User: The target is a helix-turn-helix domain protein from Vibrio.

Target sequence: MITIGERIKAARKAANLTVCDMLIPMGVSRSTYTAIERGKSDIKVTQLLKIADITNASFTYLATGEGYSSSQVSMINTLINNTMCGLSQIHTEVNKA

Starting antibody Fv, each chain numbered sequentially: VH: EVQLVESGGGLVQPGGSLRLSCAASGFTISDYSTHWVRQAPGKGLEWVASIRPFSGFISYADSVKGRFTISADTSKNTAYLQMNSLRAEDTAVYYCARAVRVPIGYITVLVMDYWGQGTLVTVSS VL: DIQMTQSPSSLSASVGDRVTITCRASQSSANNYVAWYQQKPGKAPKLLIYSNSNLASGVPSRFSGSRSGTDFTLTISSLQPEDFATYYCQQTFSSRVYTFGQGTKVELK

Predicted complex (target, then binder):
Amino acid sequence: MITIGERIKAARKAANLTVCDMLIPMGVSRSTYTAIERGKSDIKVTQLLKIADITNASFTYLATGEGYSSSQVSMINTLINNTMCGLSQIHTEVNKA
Amino acid sequence: EVQLVESGGGLVQPGGSLRLSCAASGFTISDYSTHWVRQAPGKGLEWVASIRPFSGFISYADSVKGRFTISADTSKNTAYLQMNSLRAEDTAVYYCARAVRVPIGYITVLVMDYWGQGTLVTVSS
Amino acid sequence: DIQMTQSPSSLSASVGDRVTITCRASQSSANNYVAWYQQKPGKAPKLLIYSNSNLASGVPSRFSGSRSGTDFTLTISSLQPEDFATYYCQQTFSSRVYTFGQGTKVELK
Repeated sequence: MITIGERIKAARKAANLTVCDMLIPMGVSRSTYTAIERGKSDIKVTQLLKIADITNASFTYLATGEGYSSSQVSMINTLINNTMCGLSQIHTEVNKA
Repeated sequence: EVQLVESGGGLVQPGGSLRLSCAASGFTISDYSTHWVRQAPGKGLEWVASIRPFSGFISYADSVKGRFTISADTSKNTAYLQMNSLRAEDTAVYYCARAVRVPIGYITVLVMDYWGQGTLVTVSS
Repeated sequence: DIQMTQSPSSLSASVGDRVTITCRASQSSANNYVAWYQQKPGKAPKLLIYSNSNLASGVPSRFSGSRSGTDFTLTISSLQPEDFATYYCQQTFSSRVYTFGQGTKVELK
């Protein structure tokens, strides 16, 4: 199971942010921030709200791990489109004289 | 009614300073990301700066970093762009825009749903 | 950092024409989501499409958006007189930089 700290790290990396980028907006030291990502420190709700705001991650996802990732949504849509295209090609081939 | 009104533009000499204001009405500025976007005469849109109201996270385009400062005053429901060390290439219409968060799975994207009318800044001798 | 390259830079079209504008992302990412804006001379930009394919409130159904890989497309199915404008795409997922394409001017033929 993915921890809150691991989801925070993933959200930061998805936003193309370094640990250094988080420090001033969070108002924390580097050691405090890395402890949060490693799961060595409890996180306050206000800190998690700031992380969601900075990284554009869903607060609910950060807090609970619930929902589909944007990559999962994109992959599903790609598979649907490819399947639709393949079905259209099959329909075309079947109807050739 | 959601409105954004820019002010503070004008003619300024190279090396000079101006402060632009973006007064918001019909919404609370602290609930949204605020962006400044500029457009040089006859040119396209160039994103300049943004501020997140809750975290205070600020980003700048490389072309303005170190010279421009974005800020917001929630008590006045107004965002600002302080422009220092102005150059001829900073000549543009400056728009402010609010950005709404649109959720997509685990992330949100920022979309500029309302724009002000713009204020012209001319940097010329 | 993802750069957005728009093509064409301009086009001429007649009322009733189908118009297609492409915006290409420099890198493939599942998080590439594009917004499209319309701008008429002397006016502020107006949001048309967000999240690749969703119409903004009040936008006519002749506008549509789609994605195929790194290509993001704005289509006007039957061009109307009020659609002569400049169109911009924008990469909308980033905490650092919110890059616009360079624009596409749609002109009356």

Reply: Every structure and binding effect discussed here is a computational prediction, not a measurement.

User: Heavy-chain Tyr106, in CDR-H3, forms backbone hydrogen bonds with target Ser58 and Tyr68 and packs against Tyr61 and Gly67 through Ser69. Does p.Tyr106Asn reduce binding?

Reply: No, predicted binding increases, and this variant becomes the incumbent. The pose shifts, Asn106 keeps only the Ser58 bond and Tyr61 packing, and light-chain Asn31 loses its bond to target Ser70. Fewer contacts do not explain the gain; perhaps a mid-sized amide fits better than the ring.

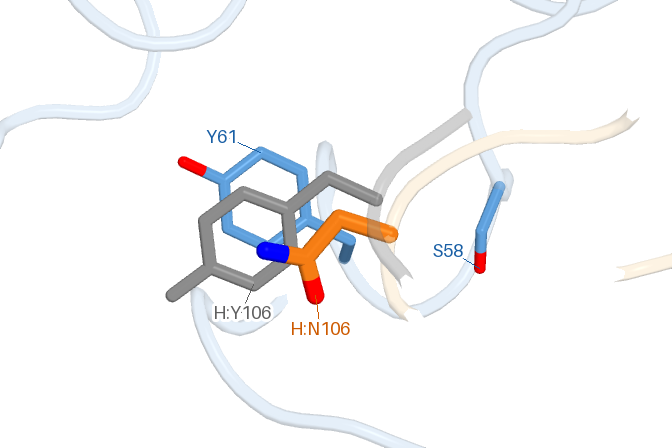
Heavy-chain p.Tyr106Asn beside target Ser58 and Tyr61, with the old side chain gray, the new one orange and target residues blue. Throughout, dashed lines are the polar contacts of just the one model drawn; some don't hold up in repeat predictions, and the text doesn't count them.

User: In CDR-L3, light-chain Ser94 grazes target Ala15 and Asn16, while Arg96 bonds to the Asn16 backbone and forms a salt bridge with Asp21. Would p.Ser94Val with p.Arg96Leu compromise the hold?

Reply: Yes, the predicted hold loosens. Val94 makes no steady contact, Leu96 packs against target Ala15 and Asn56, and light-chain Ser95 trades its contacts for a bond to target Asn16. Losing the charge pair may matter, but neither mutation is isolated.

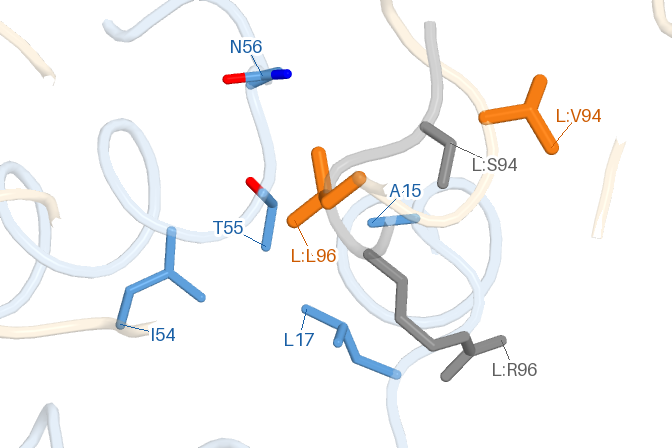
Light-chain p.Ser94Val and p.Arg96Leu near target Ala15, Leu17 and Asn56.

User: Heavy-chain Tyr32, in CDR-H1, has no steady target contact; Phe57, in CDR-H2, rests against target Leu17, Pro25 and Ile54. Would a variant with p.Tyr32Phe and p.Phe57Leu bind less well than the incumbent?

Reply: Yes, less well, by prediction. The pose moves, Phe32 makes no lasting contact, and Leu57 only brushes target Pro25. Leucine may be too small to cover that hydrophobic patch, though either mutation could contribute.

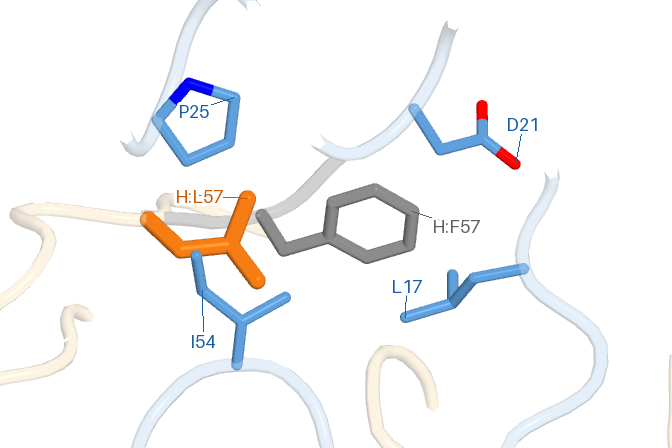
Heavy-chain p.Phe57Leu near target Leu17, Pro25 and Ile54.

User: Light-chain Phe93, in CDR-L3, lightly touches target Ala14 and Ala15. Indicate whether p.Phe93Ile raises, lowers or preserves binding.

Reply: It preserves predicted binding, and the incumbent stays. Ile93 bonds to target Asn56 through its backbone. The ring apparently contributes little that another hydrophobic residue cannot.

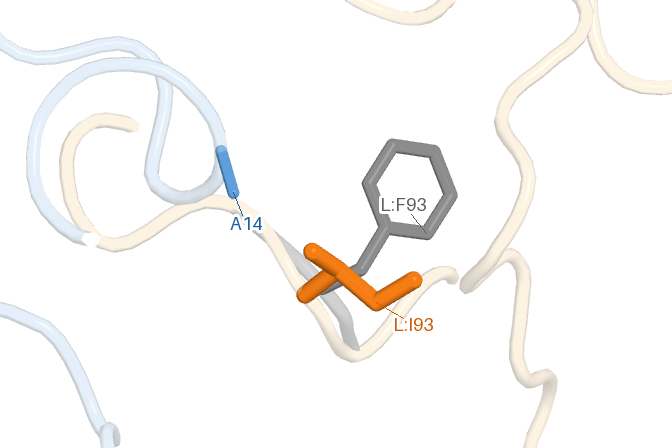
Light-chain p.Phe93Ile beside target Ala14.

User: Heavy-chain Ser55, in CDR-H2, bonds to target Asp53 through both backbone and hydroxyl, and packs against Asp53 and Ile54. How does p.Ser55Gly fare against the incumbent?

Reply: It fares far worse in the predictions, with no reliable placement on the target. Glycine removes the hydroxyl and adds flexibility, so it probably undoes an anchor on the target's Asp53 carboxylate.

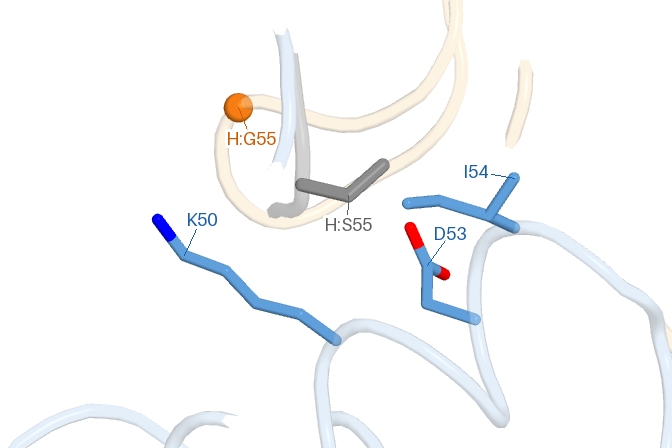
Heavy-chain p.Ser55Gly laid onto the incumbent's pose, near target Lys50, Asp53 and Ile54.

User: Next door, heavy-chain Gly56 just brushes target Pro25. How would binding shift with p.Gly56Lys?

Reply: It is predicted to weaken. Lys56 finds no steady partner, so contacts explain little. The loop may need a backbone shape that glycine adopts more easily.

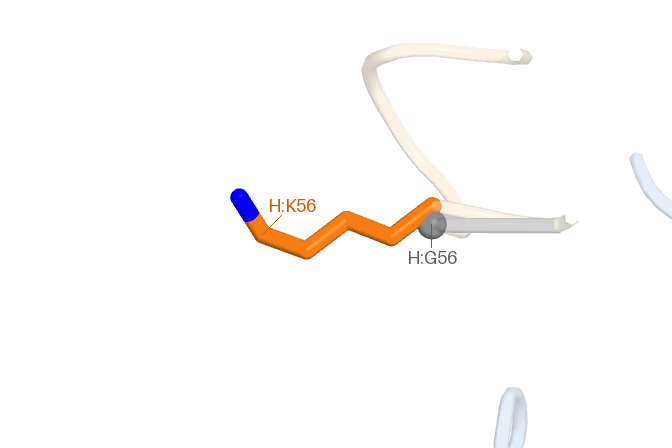
Heavy-chain p.Gly56Lys, with no target residue close enough to draw.

User: Heavy-chain Ser55 holds target Asp53 and Ile54, while Asn106 bonds to Ser58 and packs against Tyr61. Does p.Ser55Thr with p.Asn106Gly reduce binding?

Reply: Yes, computed binding drops, and the pose shifts. Thr55 keeps a side-chain bond to target Asp53 and adds Lys50 packing, but loses the backbone bond. Gly106 keeps the Ser58 bond but loses Tyr61. Either loss could be responsible.

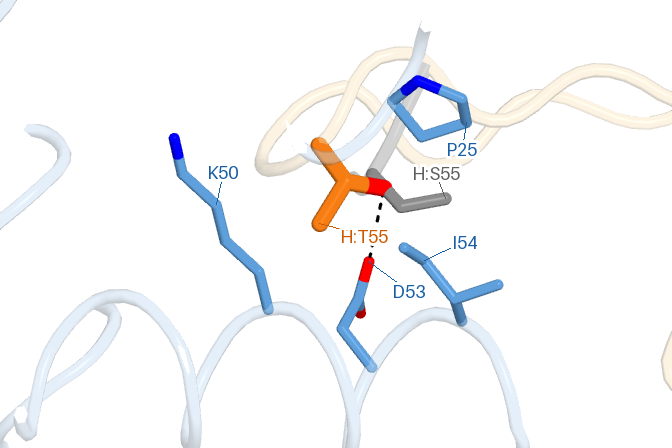
Heavy-chain p.Ser55Thr near target Lys50, Asp53 and Ile54.

User: Heavy-chain Pro103, in CDR-H3, makes no steady target contact. Would p.Pro103Asp compromise the hold?

Reply: Yes, the modelled hold weakens. Asp103 bonds to target Ser58 and Asn77, and heavy-chain Phe54 reaches target Met84, but the pose changes and heavy-chain Arg101 loses its bond to target Asn56. Proline's rigidity may be worth more than the added contacts.

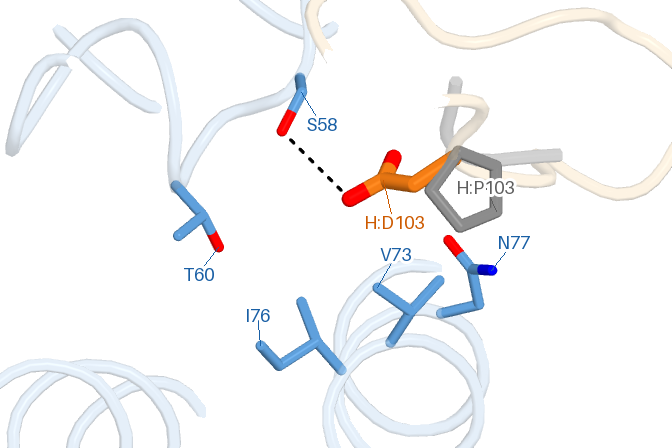
Heavy-chain p.Pro103Asp near target Ser58, Val73 and Asn77.

User: Heavy-chain Phe57 still covers target Leu17, Pro25 and Ile54. Would the p.Phe57Gln variant bind less well than the incumbent?

Reply: Yes, it is predicted to bind less well. Gln57 only skims target Ile54. Heavy-chain Phe54 also loses target Lys50, and heavy-chain Arg101 its bond to the target's Asp53 backbone. Together with the leucine variant, this suggests the patch needs a broad nonpolar surface.

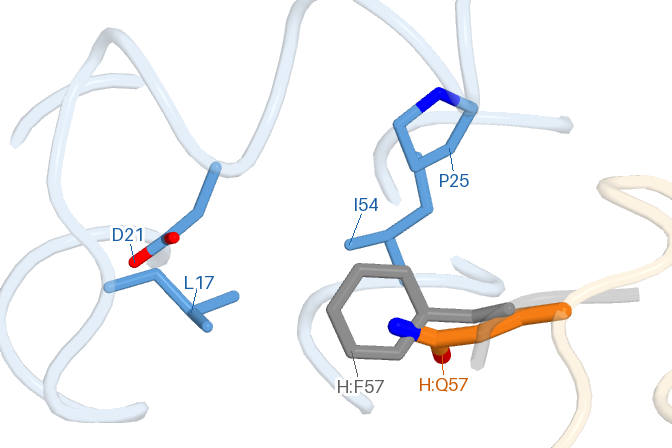
Heavy-chain p.Phe57Gln near target Leu17, Pro25 and Ile54.

User: Heavy-chain Ile107, in CDR-H3, lies loosely against target Asn56, Ala57 and Ser58. Indicate whether p.Ile107Val raises, lowers or preserves binding.

Reply: Predicted binding is preserved, so the incumbent remains. Val107 makes the same faint contacts, and the light-chain Phe93 backbone gains a bond to target Asn56. Isoleucine's extra carbon seems dispensable.

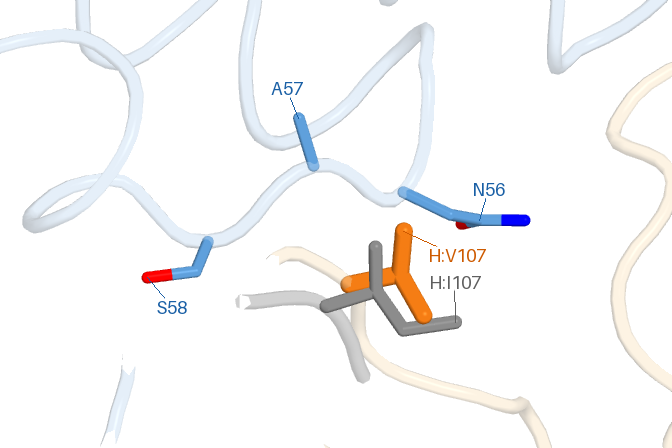
Heavy-chain p.Ile107Val beside target Asn56, Ala57 and Ser58.

User: Heavy-chain Thr108, also in CDR-H3, bonds to the target's Asn56 backbone through both its backbone and its hydroxyl. How does p.Thr108Arg compare with the incumbent?

Reply: It fares better in the predictions and becomes the incumbent. Arg108 keeps the backbone bond and packs against target Asn56. As the pose shifts, heavy-chain Ile104 reaches target Val73, heavy-chain Asn106 bonds to target Tyr68, and light-chain Tyr98 bonds to target Asn56, though heavy-chain Arg101 stops packing against target Asp53. No new salt bridge appears, so the gain may come from reseating the loop.

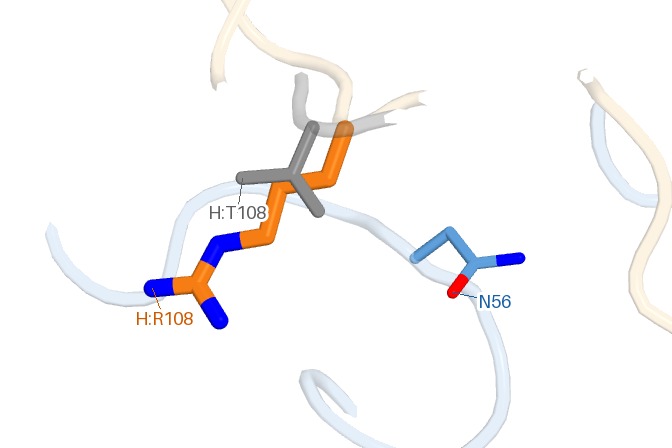
Heavy-chain p.Thr108Arg beside target Asn56.

User: Heavy-chain Asn106 now pairs backbones with target Ser58 and Tyr68, packs against Tyr61 and Gly67, and bonds its side chain to the Tyr68 backbone. How would binding shift with p.Asn106Ser?

Reply: It is expected to weaken. Ser106 keeps only target Ser58 and Tyr61. In the altered pose, neighboring loop residues take up target Tyr68, but the binder's packing against target Val73 and Leu17 diminishes. Serine may be too short to reproduce the amide's bond, so smaller is not simply better here.

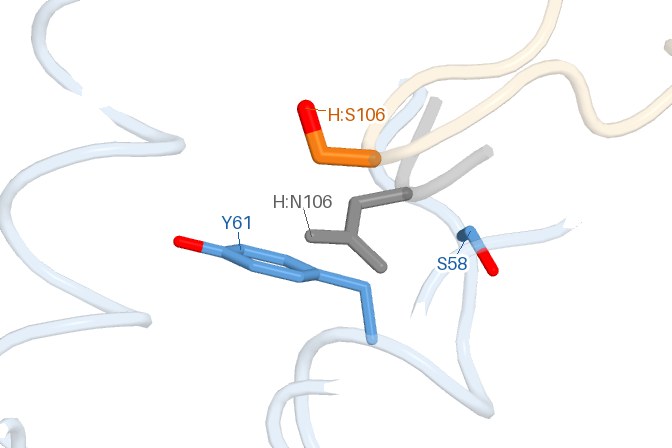
Heavy-chain p.Asn106Ser beside target Ser58 and Tyr61.

User: In CDR-H3, heavy-chain Ile104 packs against target Val73, while Val109 has no steady contact. Does p.Ile104Leu with p.Val109Ile reduce binding?

Reply: No, predicted binding rises, and both mutations enter the incumbent. Leu104 touches target Ser70 as well as Val73, while Ile109 makes no lasting contact. Leucine's branching may suit that helix surface, but the credit cannot be divided.

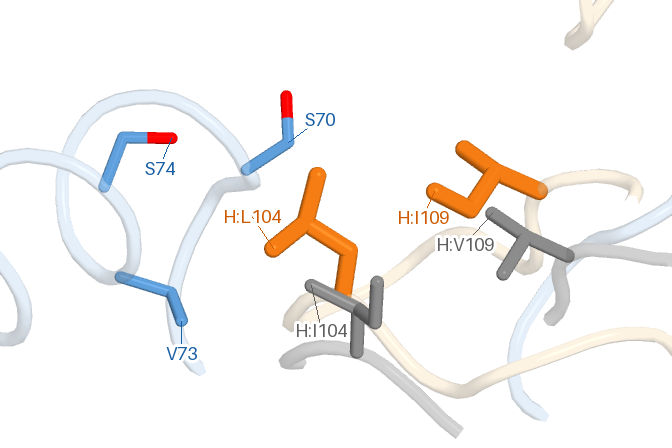
Heavy-chain p.Ile104Leu and p.Val109Ile, with target Ser70, Val73 and Ser74.

User: Light-chain Ala30, in CDR-L1, grazes target Ser70 and Ser71, and light-chain Ser94 grazes target Ala15, Asn16 and Asn56. Would p.Ala30Ile with p.Ser94Asp compromise the hold?

Reply: Yes, the predicted hold slackens. Ile30 has no steady contact, while Asp94 bonds to and packs against target Asn16. These contacts do not explain the decline; added bulk or charge might, but neither is isolated.

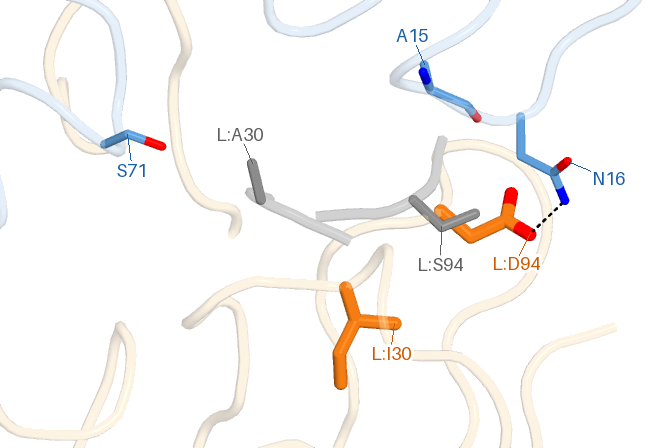
Light-chain p.Ala30Ile and p.Ser94Asp near target Ala15, Asn16 and Ser71.

User: Heavy-chain Thr34, in CDR-H1, has no steady target contact. Would the p.Thr34Ser variant bind less well than the incumbent?

Reply: No, about as well, by prediction, and the incumbent stands. Ser34 also stays off the target, so losing a methyl group probably matters little.

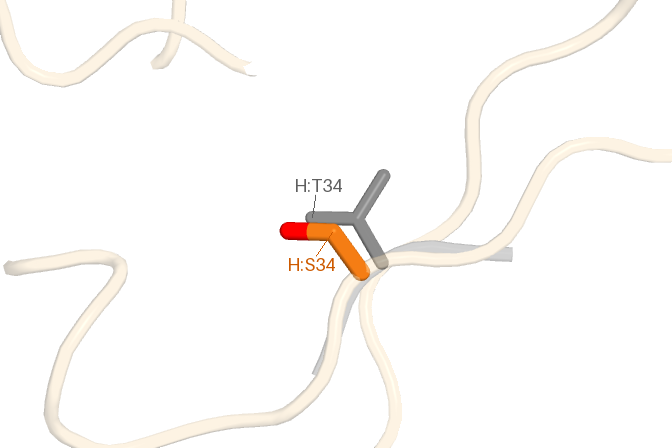
Heavy-chain p.Thr34Ser, with no target residue near enough to show.

User: Heavy-chain Ile29, in the same loop, also lacks steady target contact. Indicate whether p.Ile29Leu raises, lowers or preserves binding.

Reply: It preserves computed binding and is not carried forward. Leu29 makes no lasting contact either, and its similar size and hydrophobicity likely leave the loop undisturbed.

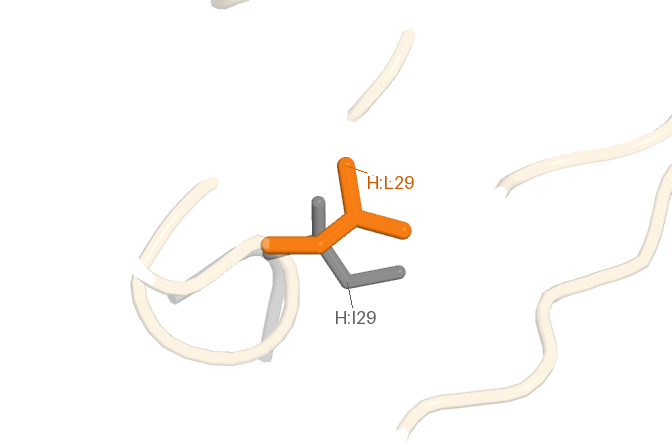
Heavy-chain p.Ile29Leu, with no target residue in drawing range.

User: Which design is best overall?

Reply: The one carrying heavy-chain p.Ile104Leu, p.Tyr106Asn, p.Thr108Arg and p.Val109Ile, all in CDR-H3. It is predicted to bind far better than the start, with moderate confidence in the modelled interface.

Final sequence: VH: EVQLVESGGGLVQPGGSLRLSCAASGFTISDYSTHWVRQAPGKGLEWVASIRPFSGFISYADSVKGRFTISADTSKNTAYLQMNSLRAEDTAVYYCARAVRVPLGNIRILVMDYWGQGTLVTVSS VL: DIQMTQSPSSLSASVGDRVTITCRASQSSANNYVAWYQQKPGKAPKLLIYSNSNLASGVPSRFSGSRSGTDFTLTISSLQPEDFATYYCQQTFSSRVYTFGQGTKVELK

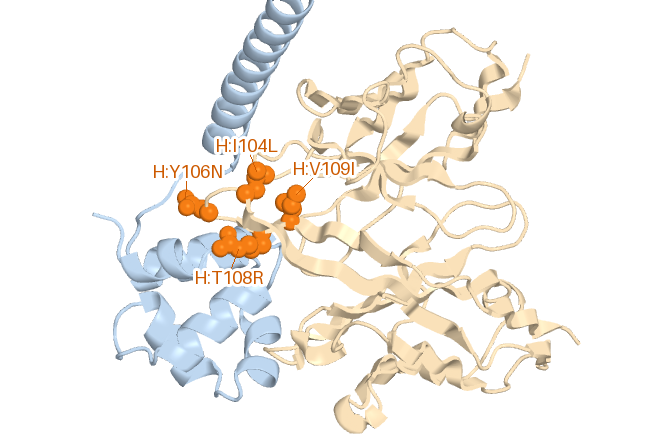
The final complex, with the target pale blue, the binder pale orange and side chains differing from the start as orange spheres.

User: What does this target want from a binder?

Reply: The predictions favor anchoring target Asp53 with a heavy-chain Ser55 hydroxyl and an Arg101 salt bridge, supported by Arg52 hydrogen bonds and Phe54 packing. They favor a broad aromatic ring at heavy-chain 57, covering target Leu17, Pro25 and Ile54.

In heavy-chain CDR-H3, they favor mid-sized, polar Asn106 along target Ser58 and Tyr68, long Arg108 against target Asn56, and hydrophobic Leu104 against target Ser70 and Val73, judged only together with Ile109. Light-chain Asn31 and Tyr33 bond to target Ser70, and light-chain Ser95 to target Asn56. Light-chain Arg96 ends up packing against target Leu17 without its earlier salt bridge.

Conservative swaps appear tolerated at heavy-chain 29, 34 and 107 and light-chain 93. The predictions argue against stripping the heavy-chain Ser55 hydroxyl, shrinking Phe57 or Asn106, or putting charged residues in place of Gly56 or Pro103, which may shape their loops. Extra hydrogen bonds alone do not ensure better predicted binding.